Designing a minibinder for a putative nucleotidyltransferase

How can a small protein grip a surface that is partly oily and partly polar? This site on a putative nucleotidyltransferase from Desulfobacterales mixes hydrophobic and aromatic side chains with hydroxyls and charges, mostly on helices. A binder must cover the oily parts without stranding polar groups away from water.

Target sequence: MLDIFRKNGQKHGQEQEKRKPGSNMGNMDEKIKNYFQHREEVASVYLFGSRAAGRQMAASDVDIAVLLHYKYLASANALQEKYLVELGRILKKDIHPVMMNHAGEILLKQILSKGRRLLVRDSYFDSYFTMIAVSRIADFNYYLKQMQDGMKQKILES

Starting binder, 94 residues: DEFEFDDDDDDEDLEILLIMLKIFVKIAGKMPEEDKAFFAKHYLRKGKLLAKRASGKAAKQFRKYLKELIEKHNPPPPVRKLLDEIREIFEKAS

Every structure and outcome here comes from computation, and no affinity has been measured. The starting binder meets the target mainly through its first two helices. It is the initial working design, and gives way only to a design predicted to bind better.

1. Do D9S, E15D and I27K make a better binder? In binder helix 1, D9 has no steady contact, E15 grazes target L2, and I27 packs against target Y124, S127, Y128 and M131. No, the prediction is a worse one, with no reliable pose. Lysine probably brings an unwelcome charge into a hydrophobic contact, though the other replacements may contribute.

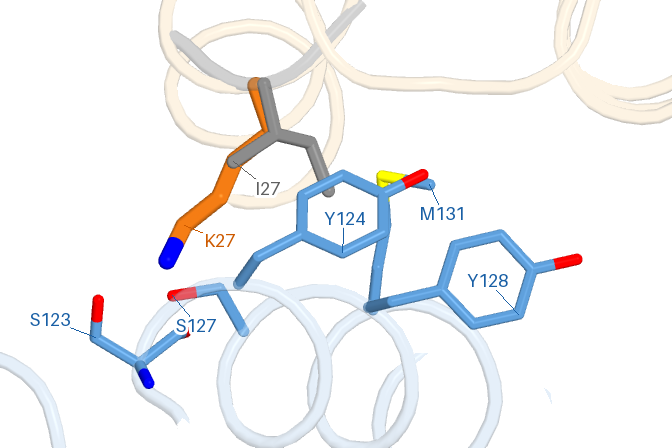
I27K overlaid on the earlier pose near target Y124, Y128 and M131, with the old side chain gray, the new one orange and target residues blue. Only one of the repeated predictions is pictured each time, with dashes for its possible hydrogen bonds; only those that persist from model to model count as bonds in the text.

2. Does the K22T, F39L design retain less affinity than the working design? K22 in helix 1 only brushes target N8, while F39 in helix 2 rests on target Y128, M131 and I132. Yes, it is predicted to retain less, and its placement is uncertain. Leucine may be too small to fill in for the ring.

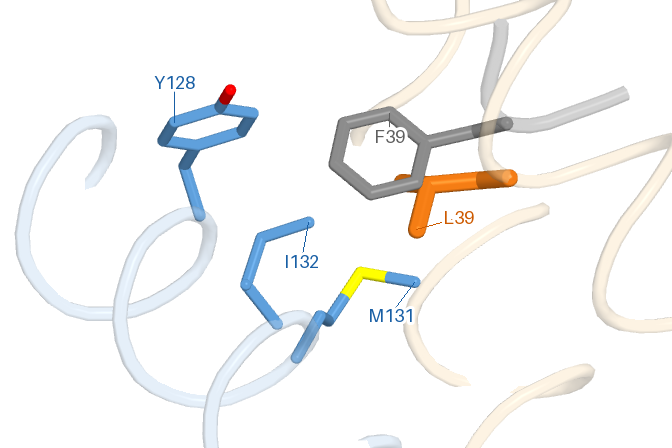
F39L beside target Y128, M131 and I132.

3. What do K22E, K30S and D35N do to binding? K22 skims target N8, K30 lies against target Y124, and D35 in helix 2 packs and hydrogen-bonds with target Y128. They impair predicted binding, leaving no dependable pose. Serine likely cannot reach Y124, and asparagine usually accepts hydrogen bonds less strongly than aspartate.

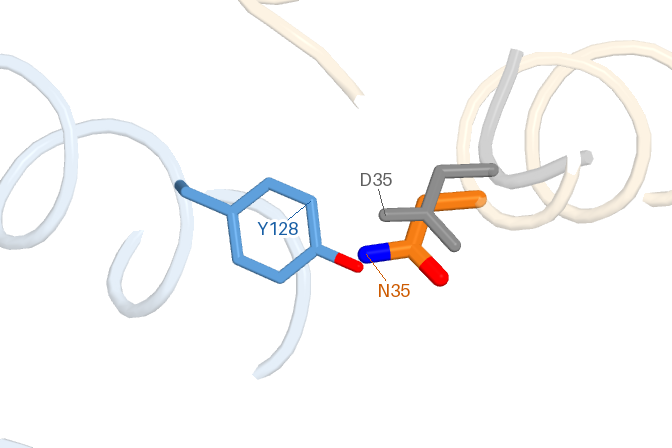
D35N overlaid on the earlier pose beside target Y128.

4. Is the binder better with K22W and F39L? The lysine sits at the margin by target N8, and the phenylalanine covers target Y128, M131 and I132. No, it is computed to be worse, with no convincing placement. The replacement shared with design 2 casts suspicion on F39L, although both designs also lose K22.

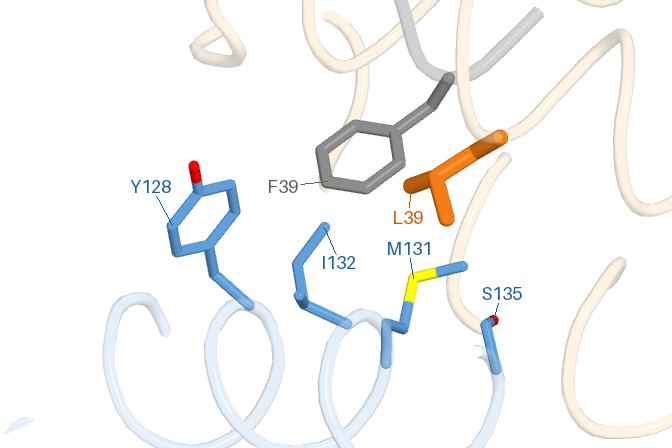
F39L with target Y128, M131, I132 and S135.

5. Is affinity lost with I23L, I27Q and M31Y? I23 in helix 1 touches target S127 and M131, I27 also reaches target Y124 and Y128, and the loop residue M31 meets target Y128 and M131. Yes, expected affinity falls, and the pose is unresolved. A polar glutamine and a bulky tyrosine may disturb this closely fitted cluster.

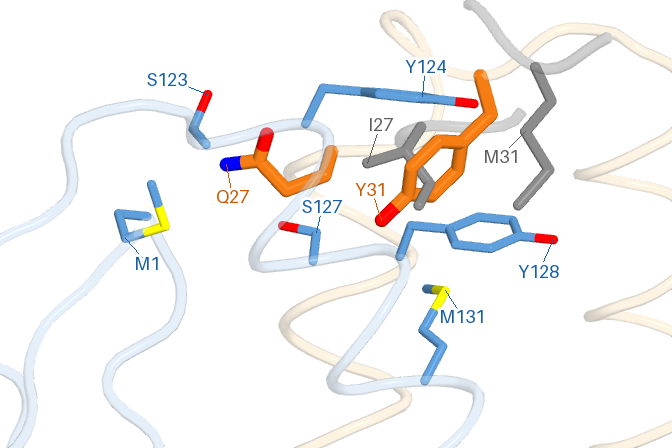
M31Y and I27Q near target Y124, Y128 and M131.

6. Briefly, how do D13N and F24A affect binding? Both lie in helix 1, where D13 has no lasting partner and F24 leans on target M131. Modelled binding weakens, with no trustworthy pose. Trimming the ring to a methyl group plausibly leaves a gap beside M131.

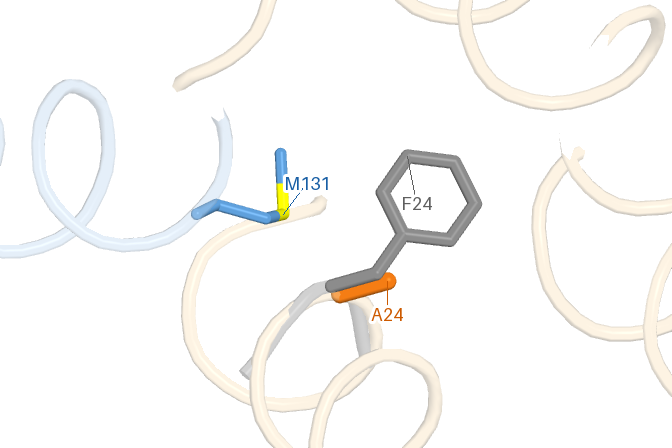
F24A overlaid on the earlier pose beside target M131.

7. Do I19E and M20R improve the binder? In helix 1, I19 packs against target F5 and M20 against target V134. No, they are predicted to worsen it, and the binder finds no clear position. Charges are costly to remove from water, and neither hydrophobic partner seems able to compensate.

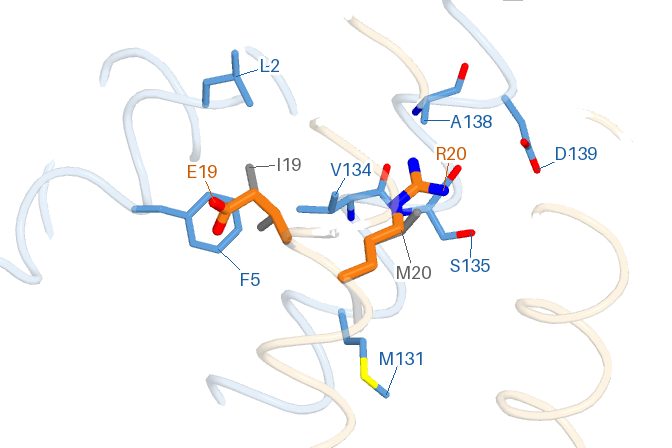
M20R and I19E overlaid on the earlier pose near target F5, V134 and D139.

8. Does a design with M20T, I23T and I27A keep less affinity? The original residues form a stripe along helix 1, running from target V134 past M131 to Y124. Yes, it keeps less in the prediction, with no settled pose. Shortening all three probably removes too much packing surface.

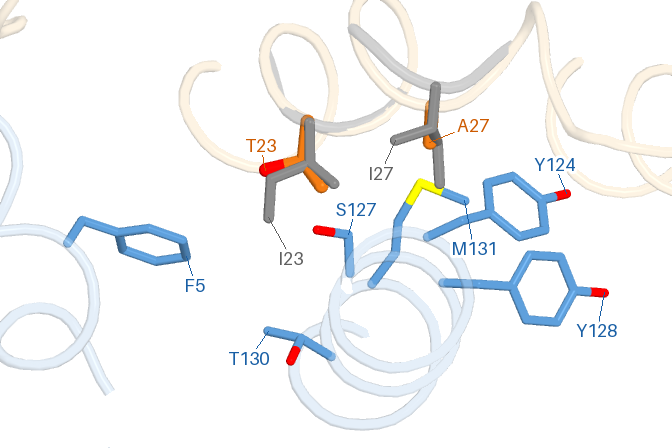
I23T and I27A overlaid on the earlier pose near target S127, Y128 and M131.

9. What becomes of binding with I27F and F39E? I27 and F39 both contact target Y128 and M131, from different helices. Computed binding suffers, and the arrangement is uncertain. Glutamate puts a charge against an oily patch, while the new ring at 27 may crowd it.

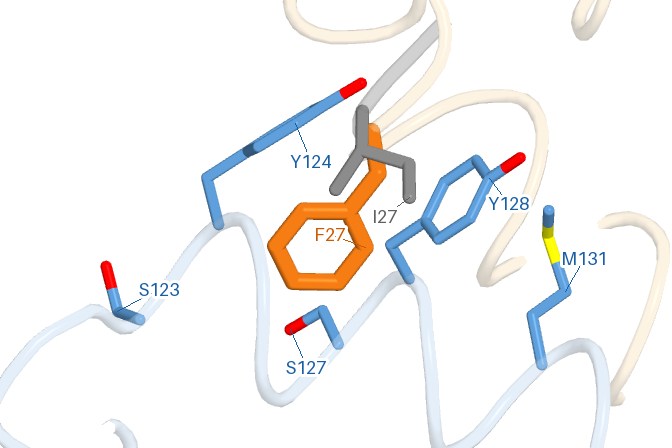
I27F overlaid on the earlier pose among target Y124, S127, Y128 and M131.

10. Do D9I and I27F yield a better binder? D9 makes no regular contact, whereas I27 nestles among target Y124, S127, Y128 and M131. No, the model gives a worse one that it cannot place reliably. With F39 intact this time, the result suggests that position 27 needs the right shape as well as hydrophobicity, though D9I could also matter.

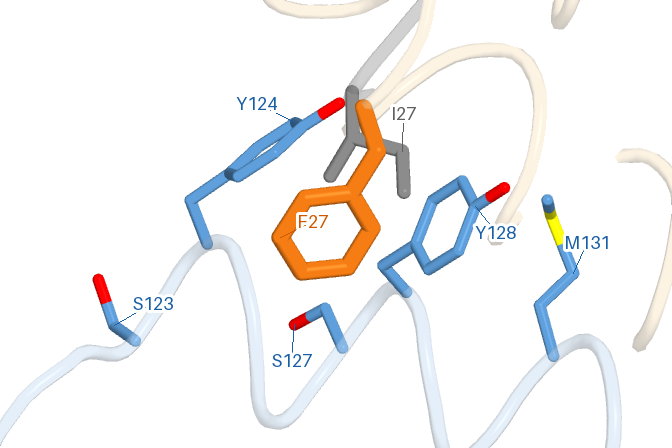
I27F laid onto the earlier pose near target S123, Y124 and M131.

11. Does affinity drop with E15Y, F24R and R45K? E15 lightly meets target L2, F24 packs against target M131, and R45 in helix 2 forms a salt bridge with target D139. Yes, predicted affinity drops, and no firm pose emerges. Lysine preserves the charge at 45, so losing the hydrophobic ring at 24 is a likelier cause.

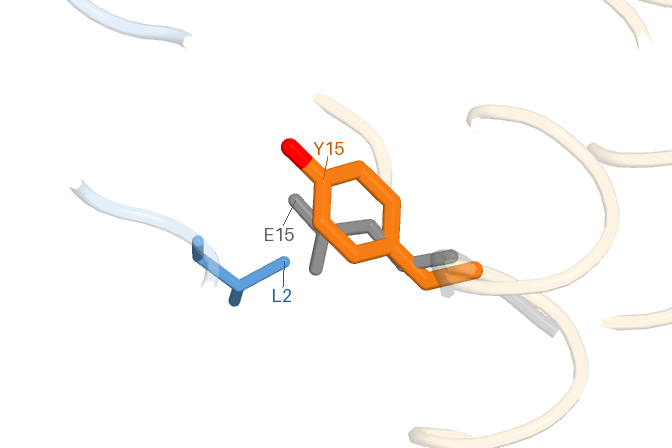
E15Y overlaid on the earlier pose beside target L2.

12. How does binding respond to D6G and I16M? D6 sits in a loop without a steady partner, and I16 in helix 1 touches target M1. Predicted binding improves greatly, and this becomes the working design. The pose shifts, with M16 packing against target V134 and A138 while G6 stays unengaged. Binder E12 gains a salt bridge to target K109, and binder I23 reaches target T130. Flexible, unbranched methionine may seat the helix better, although glycine could help by loosening the loop.

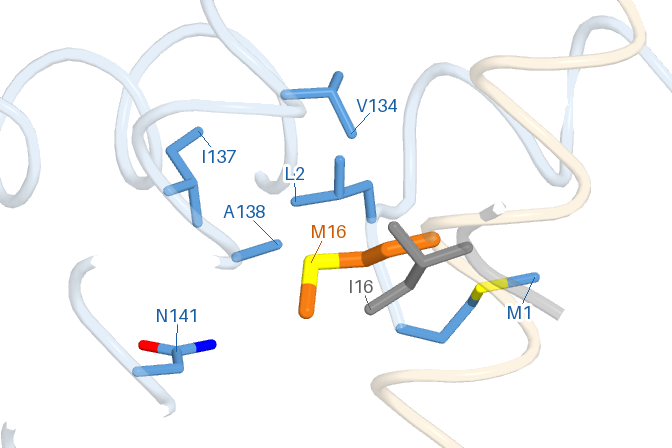
I16M with target M1, V134, I137 and A138.

13. Do M20Y and I27D make this binder better? M20 now rests on target V134 and S135, while I27 still meets target Y124, S127, Y128 and M131. No, it is predicted to be far worse, and the pose becomes unreliable. Aspartate likely buries a charge, and tyrosine may fit poorly where methionine can bend.

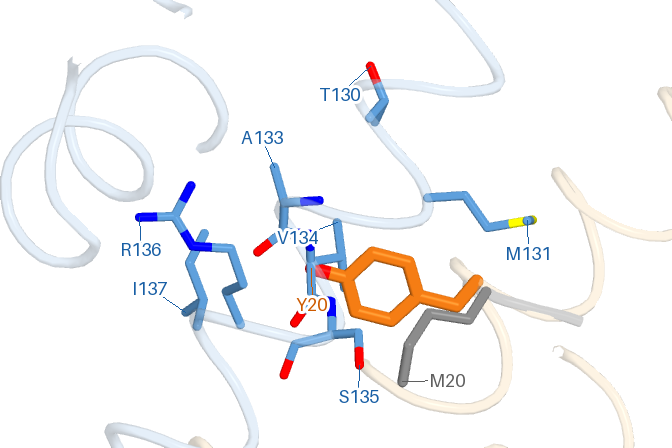
M20Y overlaid on the earlier pose near target M131, V134 and S135.

14. Does the D1S, K46R design retain less affinity? D1, at the binder's tip, has no consistent contact; K46 in helix 2 packs against target S135 and pairs with target D139. No, it is computed to hold more, and becomes the working design. R46 keeps the salt bridge and hydrogen-bonds to S135, while S1 stays free and binder D9 loses a contact with target K145. Arginine's broad, donor-rich end may suit this polar spot, though D1S could share the credit.

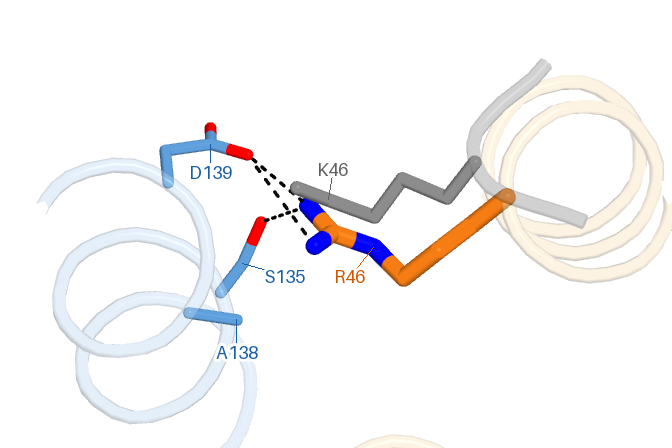
K46R beside target S135, A138 and D139.

15. What effect do F5Y and E12D have? Binder F5, in a loop, has no stable contact, and E12 in helix 1 forms the salt bridge to target K109. They impair modelled binding. The pose moves, neither new residue holds a partner, and binder M16 loses contact with target I137. Aspartate, one carbon shorter than glutamate, probably cannot reach K109.

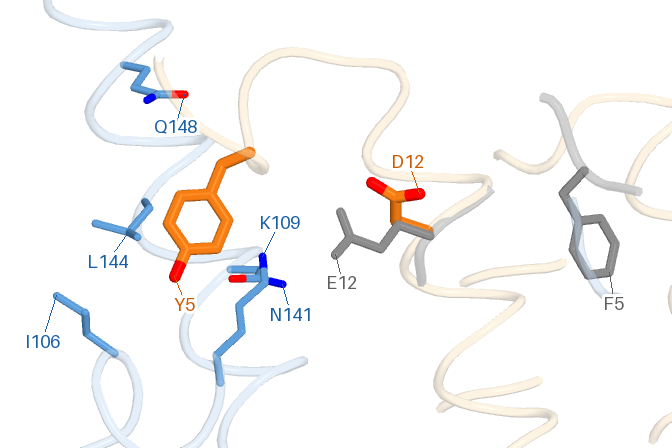
F5Y and E12D, with the old binder laid onto the new pose, near target K109 and N141.

16. Is the binder improved by E15D and F39L? E15 just grazes target F5, and F39 lies on target Y128, M131 and I132. No, the prediction is much worse, with no credible pose. F39L has now lost ground with three different companions, which suggests that the ring matters, though E15D also appeared in the weaker design 1.

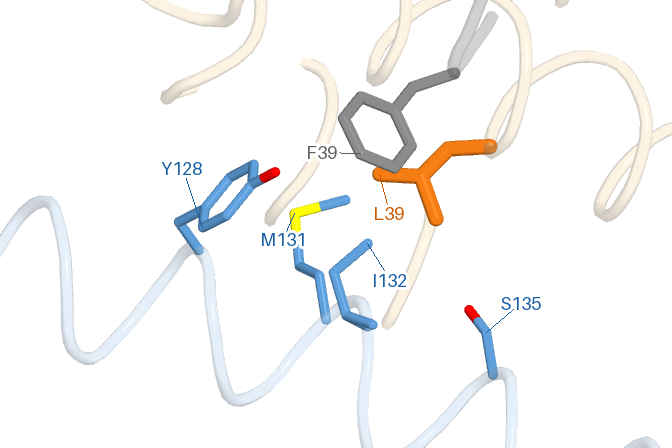
F39L near target Y128, M131, I132 and S135.

17. Do I23L, K30R and L49R cost affinity? I23 packs against target S127, T130 and M131, K30 against target Y124, and L49 in helix 2 has no steady contact. No, predicted affinity rises, and all three are kept. L23 and R30 retain those partners, and R49 stays unengaged. As the pose shifts, binder K26 gains a hydrogen bond to target S123 and R46 loses its bond to target S135. The contacts do not reveal which replacement helps, but the setback in design 5 probably came from I27Q or M31Y.

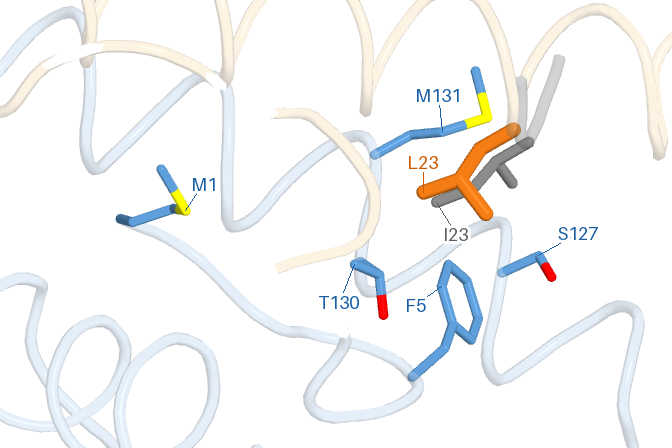
I23L beside target S127, T130 and M131.

Design 17 is the best overall, carrying D1S, D6G, I16M, I23L, K30R, K46R and L49R. It has a confidently modelled interface and is predicted to bind far better than the starting binder.

Final sequence: SEFEFGDDDDDEDLEMLLIMLKLFVKIAGRMPEEDKAFFAKHYLRRGKRLAKRASGKAAKQFRKYLKELIEKHNPPPPVRKLLDEIREIFEKAS

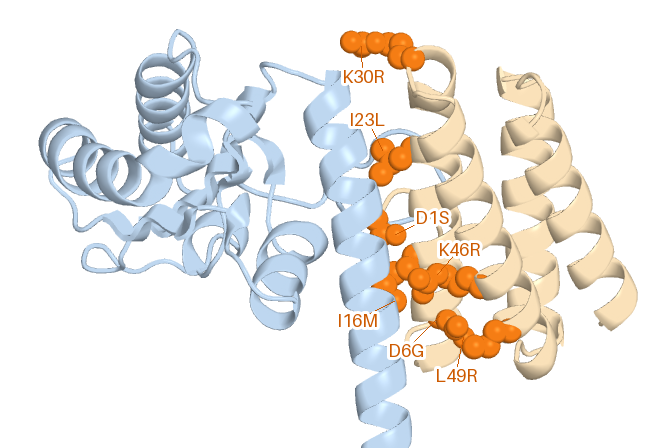
The final complex, with the target pale blue, the binder pale orange and side chains that differ from the start as orange spheres.

What does this target want from a binder? The predictions favor hydrophobic cover around target Y128 and M131, supplied by binder L23, F24, I27, M31, F39 and Y43, with isoleucine at 27 and aromatic rings at 24 and 39. They favor flexible methionines at 16 and 20 against target V134 and its neighbours.

Around this core, the favored side chains are polar and long enough to reach their partners. Binder E12, D13 and R46 pair with target K109, K145 and D139, respectively. Binder K26 hydrogen-bonds to target S123 and S127, D35 to target Y128, and H42 to target S135, while R30 lies against target Y124.

The predictions argue against putting charges in the hydrophobic core, shrinking its side chains, adding a ring at 27 or shortening the acid at 12. Because every design combines replacements, each of these preferences remains an inference.